Target, asparaginase: MPVPRGGRRSARGSGGPTLQAESQSEATSVKITVICTGGTIDKDYSCDLGGYNFEVGEPAVKRVLDRLRSVNFQYEVHSVVRKDSLDMTPEDRQAIAQACRECVDDRILVTHGTDTMLETAAVLSAIGGKTIVMTGAMRPEKFADSDAQFNFGLAVGALNVLPPGVYVAMSGRVYPWNRCRKDRRTEMFVESQG

Starting antibody Fv, numbered sequentially along each chain: VH: EVQLVQSGAEVKKPGESLKISCKGSGYDFIFYEIGWVRQMPGKGLEWMGIINPLNDDIRYSPSFQGQVTISADKSITTAYLQWSSLKASDTAMYYCARDSPSIPSDGNDLWGQGTLVTVSS VL: DIVMTQTPLSSPVTLGQPASISCRSSQSVVSGRGHTLLSWLQQRPGQPPRLLIYEASKRASGVPDRFSGSGAGTDFTLKISRVEAEDVGVYYCMQDLDYPFTFGGGTKVEIK

A model of the two together, with the target as the first chain:
């Protein structure tokens, strides 16, 4: 787990009292807004109604970030939709787009079900001036063999380096949204001719 | 109503170019792929290739790669199949059909009526 | 490429009797999450193909219940429980799992 970047003793030869490391922590102000929309990444067992139902629940990104000791960015999390992507309506996709347009920050991570991720990406592509990286998981974050944590890290990395545009961070790759497809046989996101 | 409507029959000579069309109506055109299928006289169905209008991803059957061009214009919800130089062996019925890129797929639930292309000298 | 092999090539059938058509794929047509991307199409004389069955066993809208599909993996069957005159035509299996998508060679159903 990463640790906070602490202050550093400045050793300008002699280590005077002006070597306060506290000023370094103030220099890191990268902010990422996370828009959560459901999908397999967020599936969990629910104890409602006296039984256990496996369904879309609370955003998994909250658990992933809470497990980290520290990250060198600020973040906020908004749950906009809680659906399997096959159940999404055009109105749902417009609500996601509106949430992205309303973000003050230029760096947006969208968690989304994988089956219609590209349909939502097409709607988001009309938004200018923002770097939007979409991700999800093939296995629920709650599962020990989930790809969720890996995909979150991949998406955050992409947000740090990519120019404005809409991207998909899945299957160990980052693609412009219109240069990939979900392969029917393997269920992996692969390059397409866009 | 949900439909694919193809352009009319064509009679051409070898060496001429041709572009035939398939217009989708009554559904969200960019959320489905459009495939092209050839049926030579008295023969079975041959898959030629497919386009995803969402991102213009095009895939050809190896037998048709370099022989035809598949394209789409999503502003008028229309897909195209095009030859730069027709051969007599291109004489066939040509169908378009939609296919969902999502899983689970509904298969090819919608087919055009077909465009008969006759190429003879 | 996934090769789709249909048998028989022709199936002459007495009206009201069953017909059975086999399709084998050279590879599995099952997706990573277990969906079987195998369809059956009907082409009546002079008409475009029509979807009968998708996902190996699900009837398309408006298809009579005398048509049924079964099978898994690589071995699939279309059955017509009681052939009617309107069922004359050619039947194709098709996979849409892997590019290039491929059809079976077709089975002609005709009344004897």
């Amino acid at each position: 787990m990463p640790v906070p970047r602490g202050g550093r003793r400045s050793a300008r030869g002699s280590g005077g009292p002006t070597l306060q490391a506290e000023s370094q922590s103030e220099a890191t102000s990268v902010k990422i807004t996370v828009i959560c929309t459901g999908g397999t990444i967020d599936k969990d067992y629910s104890c409602d109604l006296g039984g256990y139902n496996f369904e879309v629940g609370e955003p998994a990104v909250k658990r992933v970030l809470d497990r980290l000791r520290s990250v060198n960015f600020q973040y906020e999390v908004h749950s906009v939709v809680r659906k399997d992507s096959l159940d999404m309506t055009p109105e749902d996709r417009q609500a996601i787009a509106q949430a992205c347009r309303e973000c003050v920050d230029d760096r947006i991570l969208v968690t989304h079900g994988t089956d219609t991720m590209l349909e939502t990406a097409a709607v988001l592509s009309a938004i200018g001036g923002k770097t939007i990286v979409m991700t999800g998981a093939m296995r629920p974050e709650k599962f020990a063999d989930s790809d969720a944590q890996f995909n979150f890290g991949l998406a955050v990395g992409a947000l740090n380096v990519l120019p404005p545009g809409v991207y998909v961070a899945m299957s160990g790759r980052v693609y412009p949204w219109n240069r990939c497809r979900k392969d029917r046989r393997t269920e992996m996101f692969v390059e397409s001719q866009g | 109503e949900v439909q694919l409507v193809q352009s009319g029959a064509e009679v051409k000579k070898p060496g001429e170019s041709l572009k035939i069309s398939c217009k989708g109506s009554g559904y969200d055109f960019i959320f489905y792929e459009i495939g092209w299928v050839r049926q030579m006289p008295g023969k079975g169905l041959e898959w030629m290739g497919i386009i995803n209008p969402l991102n213009d991803d095009i895939r050809y059957s190896p037998s048709f790669q370099g022989q035809v061009t598949i394209s789409a214009d999503k502003s008028i919800t229309t897909a195209y199949l095009q030859w730069s130089s027709l051969k007599a062996s291109d004489t066939a019925m040509y169908y378009c059909a939609r296919d969902s890129p999502s899983i689970p797929s509904d298969g090819n639930d919608l087919w055009g009526q077909g465009t008969l292309v006759t190429v003879s000298s | 490429d996934i090769v789709m092999t249909q048998t028989p090539l022709s199936s002459p059938v007495t009206l009201g009797q069953p017909a059975s058509i086999s399709c084998r794929s050279s590879q599995s047509v099952v997706s990573g999450r277990g969906h079987t991307l195998l369809s059956w199409l009907q082409q009546r004389p002079g008409q475009p193909p029509r979807l009968l069955i998708y996902e190996a066993s699900k009837r398309a809208s408006g298809v009579p219940d005398r048509f049924s599909g079964s099978g898994a993996g690589t071995d699939f069957t279309l059955k017509i429980s009681r052939v009617e005159a309107e069922d004359v035509g050619v039947y194709y299996c098709m996979q849409d799992l892997d590019y290039p998508f491929t059809f079976g060679g077709g089975t002609k159903v005709e009344i004897k």

All structures and binding outcomes described here are computed predictions, not assay results.

## Variant 1: heavy 54, 99 and 100

Versus the starting parent, heavy L54→K, D99→I and S100→Y together are predicted to bind far worse. In the parent, heavy L54 rests against target L118, A122 and W177, while heavy D99 and the S100 backbone hold target R184. The variant has no reliable pose, so the cost of charging a hydrophobic contact and removing a salt bridge is only inferred.

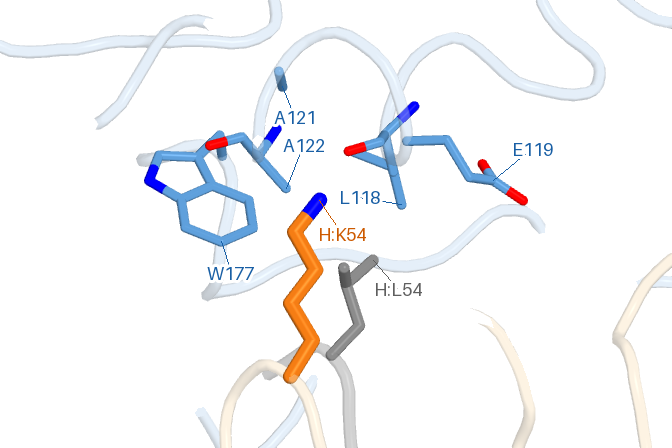
Heavy L54→K overlaid on the parent's pose, with the old side chain gray, the new one orange, and target L118, E119, A121, A122 and W177 blue. The close-ups each come from a single predicted structure, whose polar contacts are dashed; the text goes by what most predictions agree on, which may be fewer bonds.

## Variant 2: heavy 52, 101 and 108

Heavy N52→D, P101→D and N108→S amount to a predicted loss for binding. Heavy P101 only grazes target R184, whereas the aspartate sits near target E119, suggesting repulsion. Heavy 52 and 108 make no stable contact before or after.

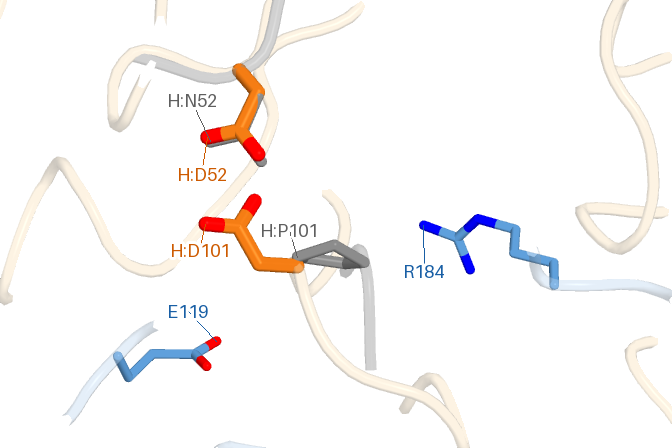
Heavy P101→D and N52→D, with target E119 and R184.

## Variant 3: heavy 101 and 108

The binder bearing heavy P101→D and N108→S is expected to underperform the parent badly. It cannot be placed reliably on the target. Comparison with variant 2 suggests that heavy N52→D softens the loss there, although the contacts do not show how.

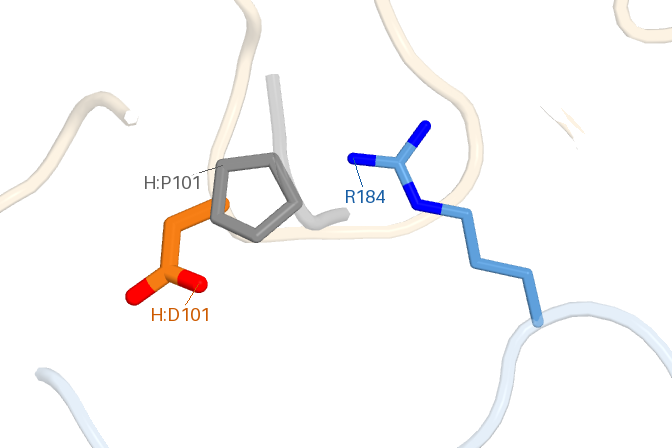
Heavy P101→D, with target R184.

## Variant 4: heavy 57, 101 and 102

Relative to the parent, heavy D57→Y, P101→N and S102→N are predicted to improve binding. In CDR-H3, both asparagines gain hydrogen bonds to target E119, and heavy 102 keeps its bond to the target D115 backbone. Neutral amides plausibly suit this acidic patch. In CDR-H2, heavy 57 trades a bond to the target Q193 backbone for packing against target R181. The changes share the credit, and all enter the new parent.

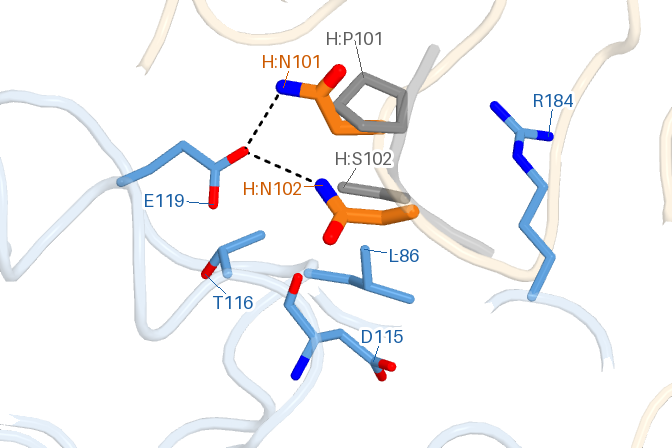
Heavy S102→N and P101→N, with target L86, D115, T116, E119 and R184.

## Variant 5: heavy 57 and light 33

Heavy Y57→D with light R33→F is modelled as a large loss for binding. The phenylalanine still lies against target M138 and E187 but cannot reproduce the arginine's salt bridges to target D115 and E187. Heavy 57 also loses its contact with target R181, so either change may be responsible.

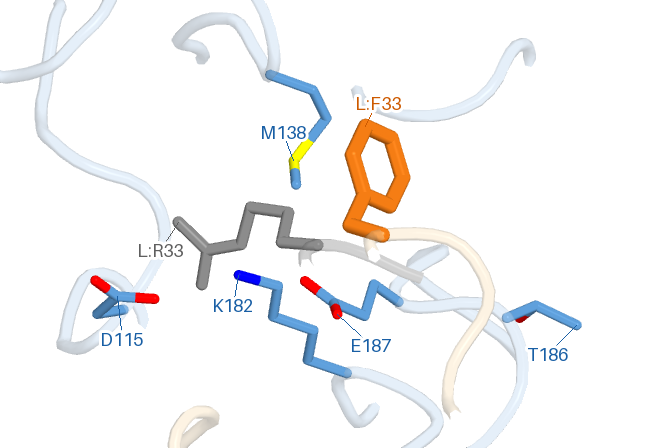
Light R33→F, with target D115, M138, K182, T186 and E187.

## Variant 6: light 28 and 37

The binder carrying light S28→P and L37→W, both in CDR-L1, is predicted to outperform the parent. The leucine scarcely reaches target R184, whereas tryptophan packs against it, and a broad aromatic face generally suits arginine. Light 28 keeps its backbone hydrogen bond to target R185. The contacts point to the tryptophan, but neither change is tested alone. Both are carried forward.

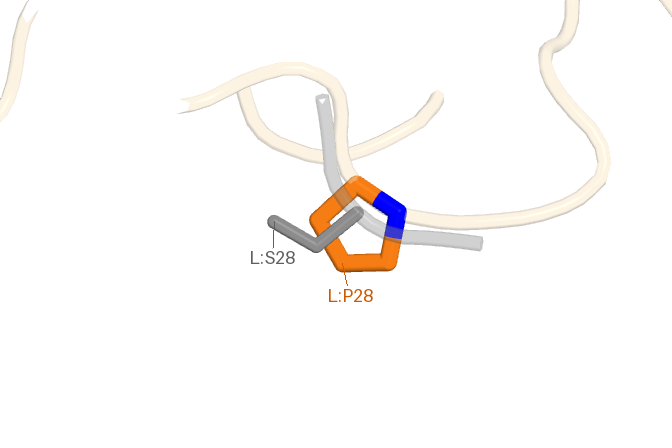
Light S28→P, with no target residue near enough to draw.

## Variant 7: heavy 52 and 56

Versus the parent, heavy N52→F with D56→S is predicted to bind about equally well. Neither original residue engages the target steadily. The phenylalanine now lies against target R181 and the serine brushes target G194, but the bond from light P28 to target R185 disappears. The parent is kept.

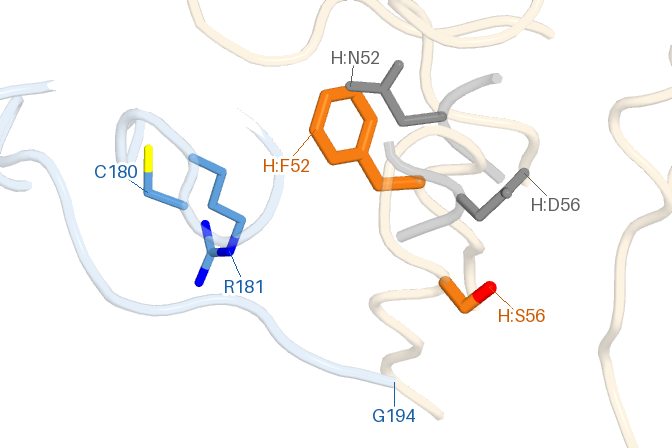
Heavy N52→F and D56→S, with target C180, R181 and G194.

## Variant 8: heavy 52 and light 31

Heavy N52→F with light S31→T is a computed gain for binding. The phenylalanine again adds packing against target R181, while threonine preserves the serine's hydrogen bond and packing with target E187. The contrast with variant 7 could reflect a benefit of light T31 or a cost of heavy S56, and the contacts do not settle which. This variant becomes the parent.

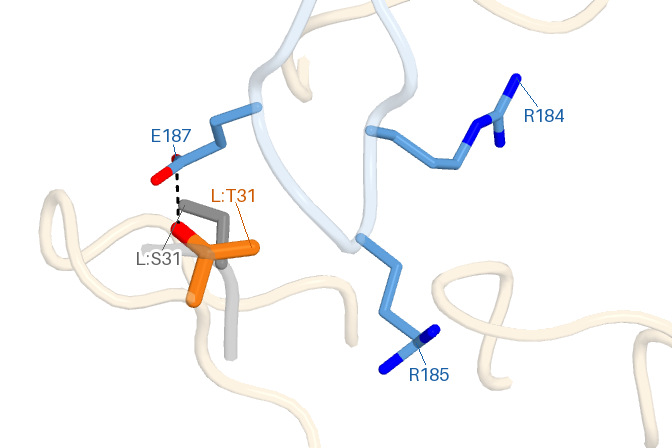
Light S31→T, with target R184, R185 and E187.

## Variant 9: heavy 52 and 103, light 99

The binder bearing heavy F52→Q, heavy I103→Y and light Y99→L is expected to underperform the parent. Glutamine retains little contact with target R181. Heavy 103 leaves target L86 for D115 and K182, and light 99 loses a marginal contact with target R184. The new tyrosine's contacts apparently do not repay the lost packing.

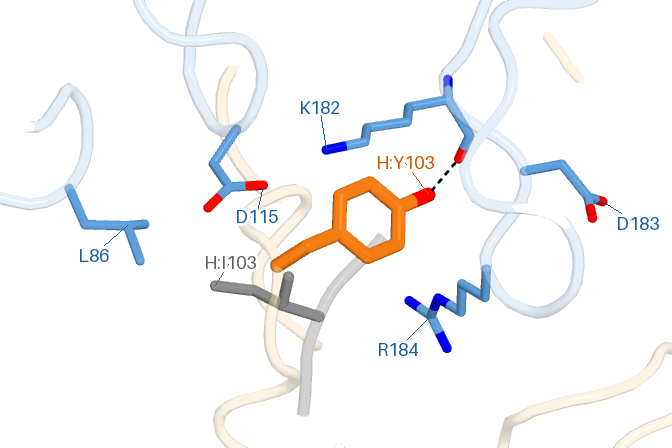
Heavy I103→Y, with target L86, D115, K182, D183 and R184.

## Variant 10: heavy 52 and 101

Compared with the parent, heavy F52→S with N101→W is predicted to bind far worse. Serine gives up the ring's contact with target R181. Tryptophan reaches target L118, but the backbone of heavy 101 no longer bonds to target R184. Loosening the hold on both arginines probably outweighs the added hydrophobic contact.

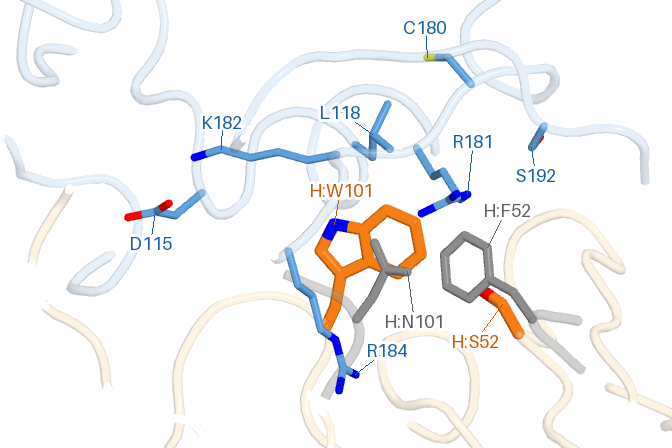
Heavy N101→W and F52→S, with target residues including L118, R181 and R184.

## Variant 11: heavy 57 and 101

Heavy Y57→D with N101→I represents a large predicted loss for binding. Aspartate replaces the tyrosine's packing and hydrogen bond to target R181 with a salt bridge, while heavy R59 brings a like charge near that arginine. Isoleucine keeps the backbone bond to target R184. Charge pairing may be a poor substitute for the ring, though the nonpolar residue at heavy 101 could also contribute.

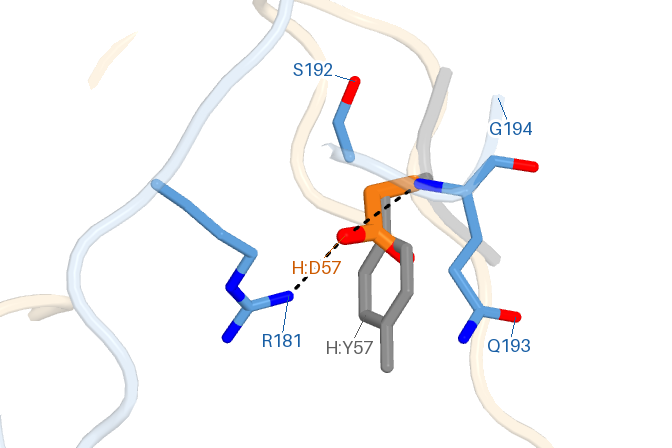
Heavy Y57→D, with target R181, S192, Q193 and G194.

## Variant 12: heavy 33 and 103

The binder with heavy E33→F and I103→L is computed to fall far short of the parent. In the parent, heavy E33 forms a salt bridge with target R184, and heavy I103 rests on target L86. No dependable pose emerges for the variant. Losing the acid is the likelier cause on chemical grounds, but its effect is not isolated.

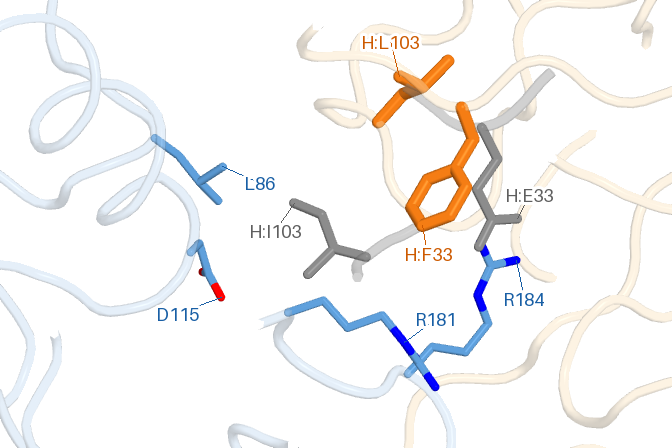
Heavy I103→L and E33→F overlaid on the parent's pose, with target L86, D115, R181 and R184.

## Variant 13: heavy 57 and light 31

Against the parent, the reversions heavy Y57→D and light T31→S are predicted to weaken binding. Heavy 57 shifts from target R181 to S192 and Q193. Serine keeps the hydrogen bond to target E187 but loses the threonine's packing. Both smaller side chains thus give up contacts that may matter.

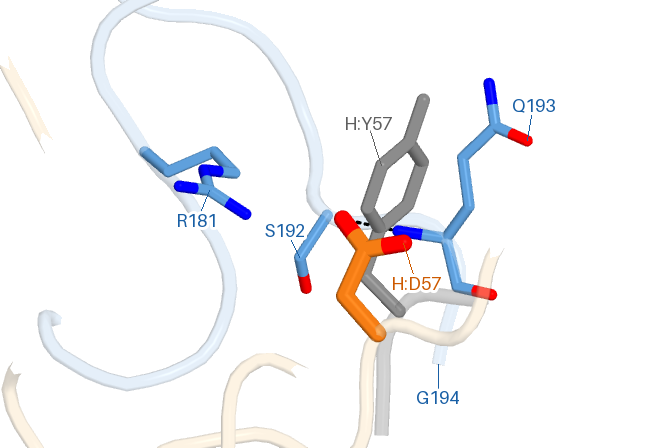
Heavy Y57→D, with target R181, S192, Q193 and G194.

## Variant 14: heavy 99 and light 101

Heavy D99→N with light F101→I is modelled as a major loss for binding. Asparagine is close to aspartate in shape but uncharged, so the salt bridge to target R184 disappears. Isoleucine removes the aromatic packing on the same residue. The result suggests that this arginine is a central anchor.

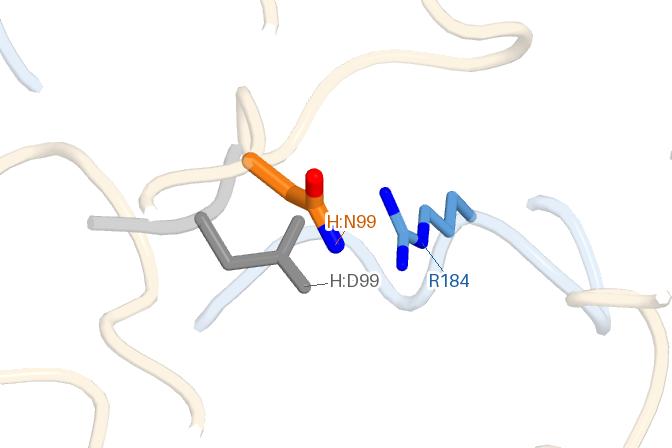
Heavy D99→N, with target R184.

## Variant 15: heavy 54, light 32 and 33

The binder bearing heavy L54→T, light G32→S and light R33→N is expected to underperform the parent by a wide margin. Heavy L54 lies against target W177 and N178, whereas the shorter threonine only skims the surface. Light N33 still engages target E187, though without a complementary charge, and light 32 stays peripheral. Reduced packing and lost charge are both plausible causes.

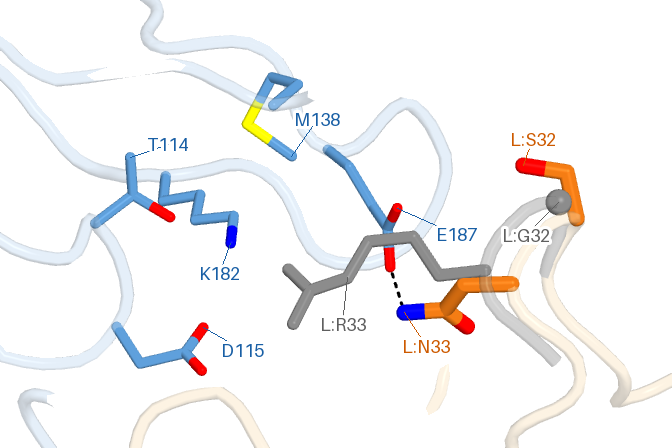
Light R33→N and G32→S, with target T114, D115, M138, K182 and E187.

## Variant 16: heavy 58 and 100

Versus the parent, heavy I58→T with S100→I is predicted to bind far worse. Heavy 58 has no stable target contact in either form. The backbones of heavy 100 and 101 both release target R184, and heavy N102 loses its bond to target D115. The branched isoleucine may distort CDR-H3, although an indirect effect of heavy T58 remains possible.

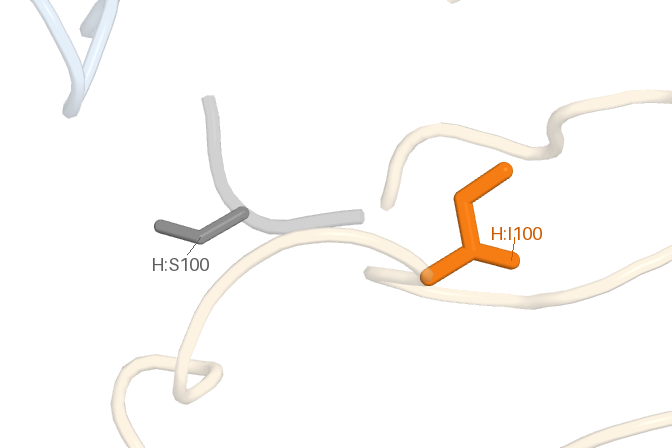
Heavy S100→I, with the parent overlaid on the variant's pose and no target residue near enough to draw.

## Final design

The best design overall is variant 8: VH: EVQLVQSGAEVKKPGESLKISCKGSGYDFIFYEIGWVRQMPGKGLEWMGIIFPLNDYIRYSPSFQGQVTISADKSITTAYLQWSSLKASDTAMYYCARDSNNIPSDGNDLWGQGTLVTVSS VL: DIVMTQTPLSSPVTLGQPASISCRSSQPVVTGRGHTWLSWLQQRPGQPPRLLIYEASKRASGVPDRFSGSGAGTDFTLKISRVEAEDVGVYYCMQDLDYPFTFGGGTKVEIK

It carries heavy N52→F, D57→Y, P101→N and S102→N, with light S28→P, S31→T and L37→W. It is predicted to bind far better than the starting Fv, and its interface is modelled with confidence.

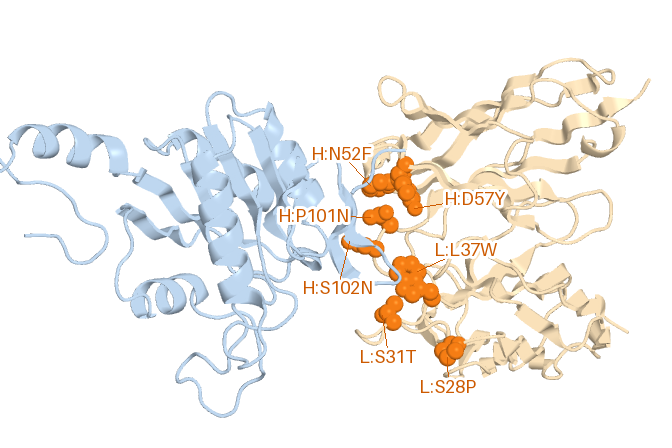
The final complex, with the target pale blue, the binder pale orange and side chains that differ from the start as orange spheres.

## What the predictions favor

Because the changes come in groups, preferences at single positions are inferences. Above all, the predictions favor enclosing target R184 with acids at heavy 33, heavy 99 and light 96, aromatic rings at light 37 and 101, and backbone hydrogen bonds from heavy 100 and 101. Light L97 and D98 supply packing and charge for the neighboring target R185.

Target R181 appears best served by aromatic residues at heavy 52 and 57. Hydrophobic side chains fit at heavy 31, 54 and 103, against target L118, W177 and L86 respectively. Compact, neutral polar residues are favored at heavy 100 to 102, near target D115 and E119, as are threonine at light 31 and arginine at light 33, facing target E187.

The predictions disfavor neutralizing the acids around target R184, removing the rings beside target R181 or R184, and replacing light R33 with an uncharged residue. They also argue against a polar or charged residue at heavy 54, an acid at heavy 101, and bulky hydrophobic side chains at heavy 100 or 101.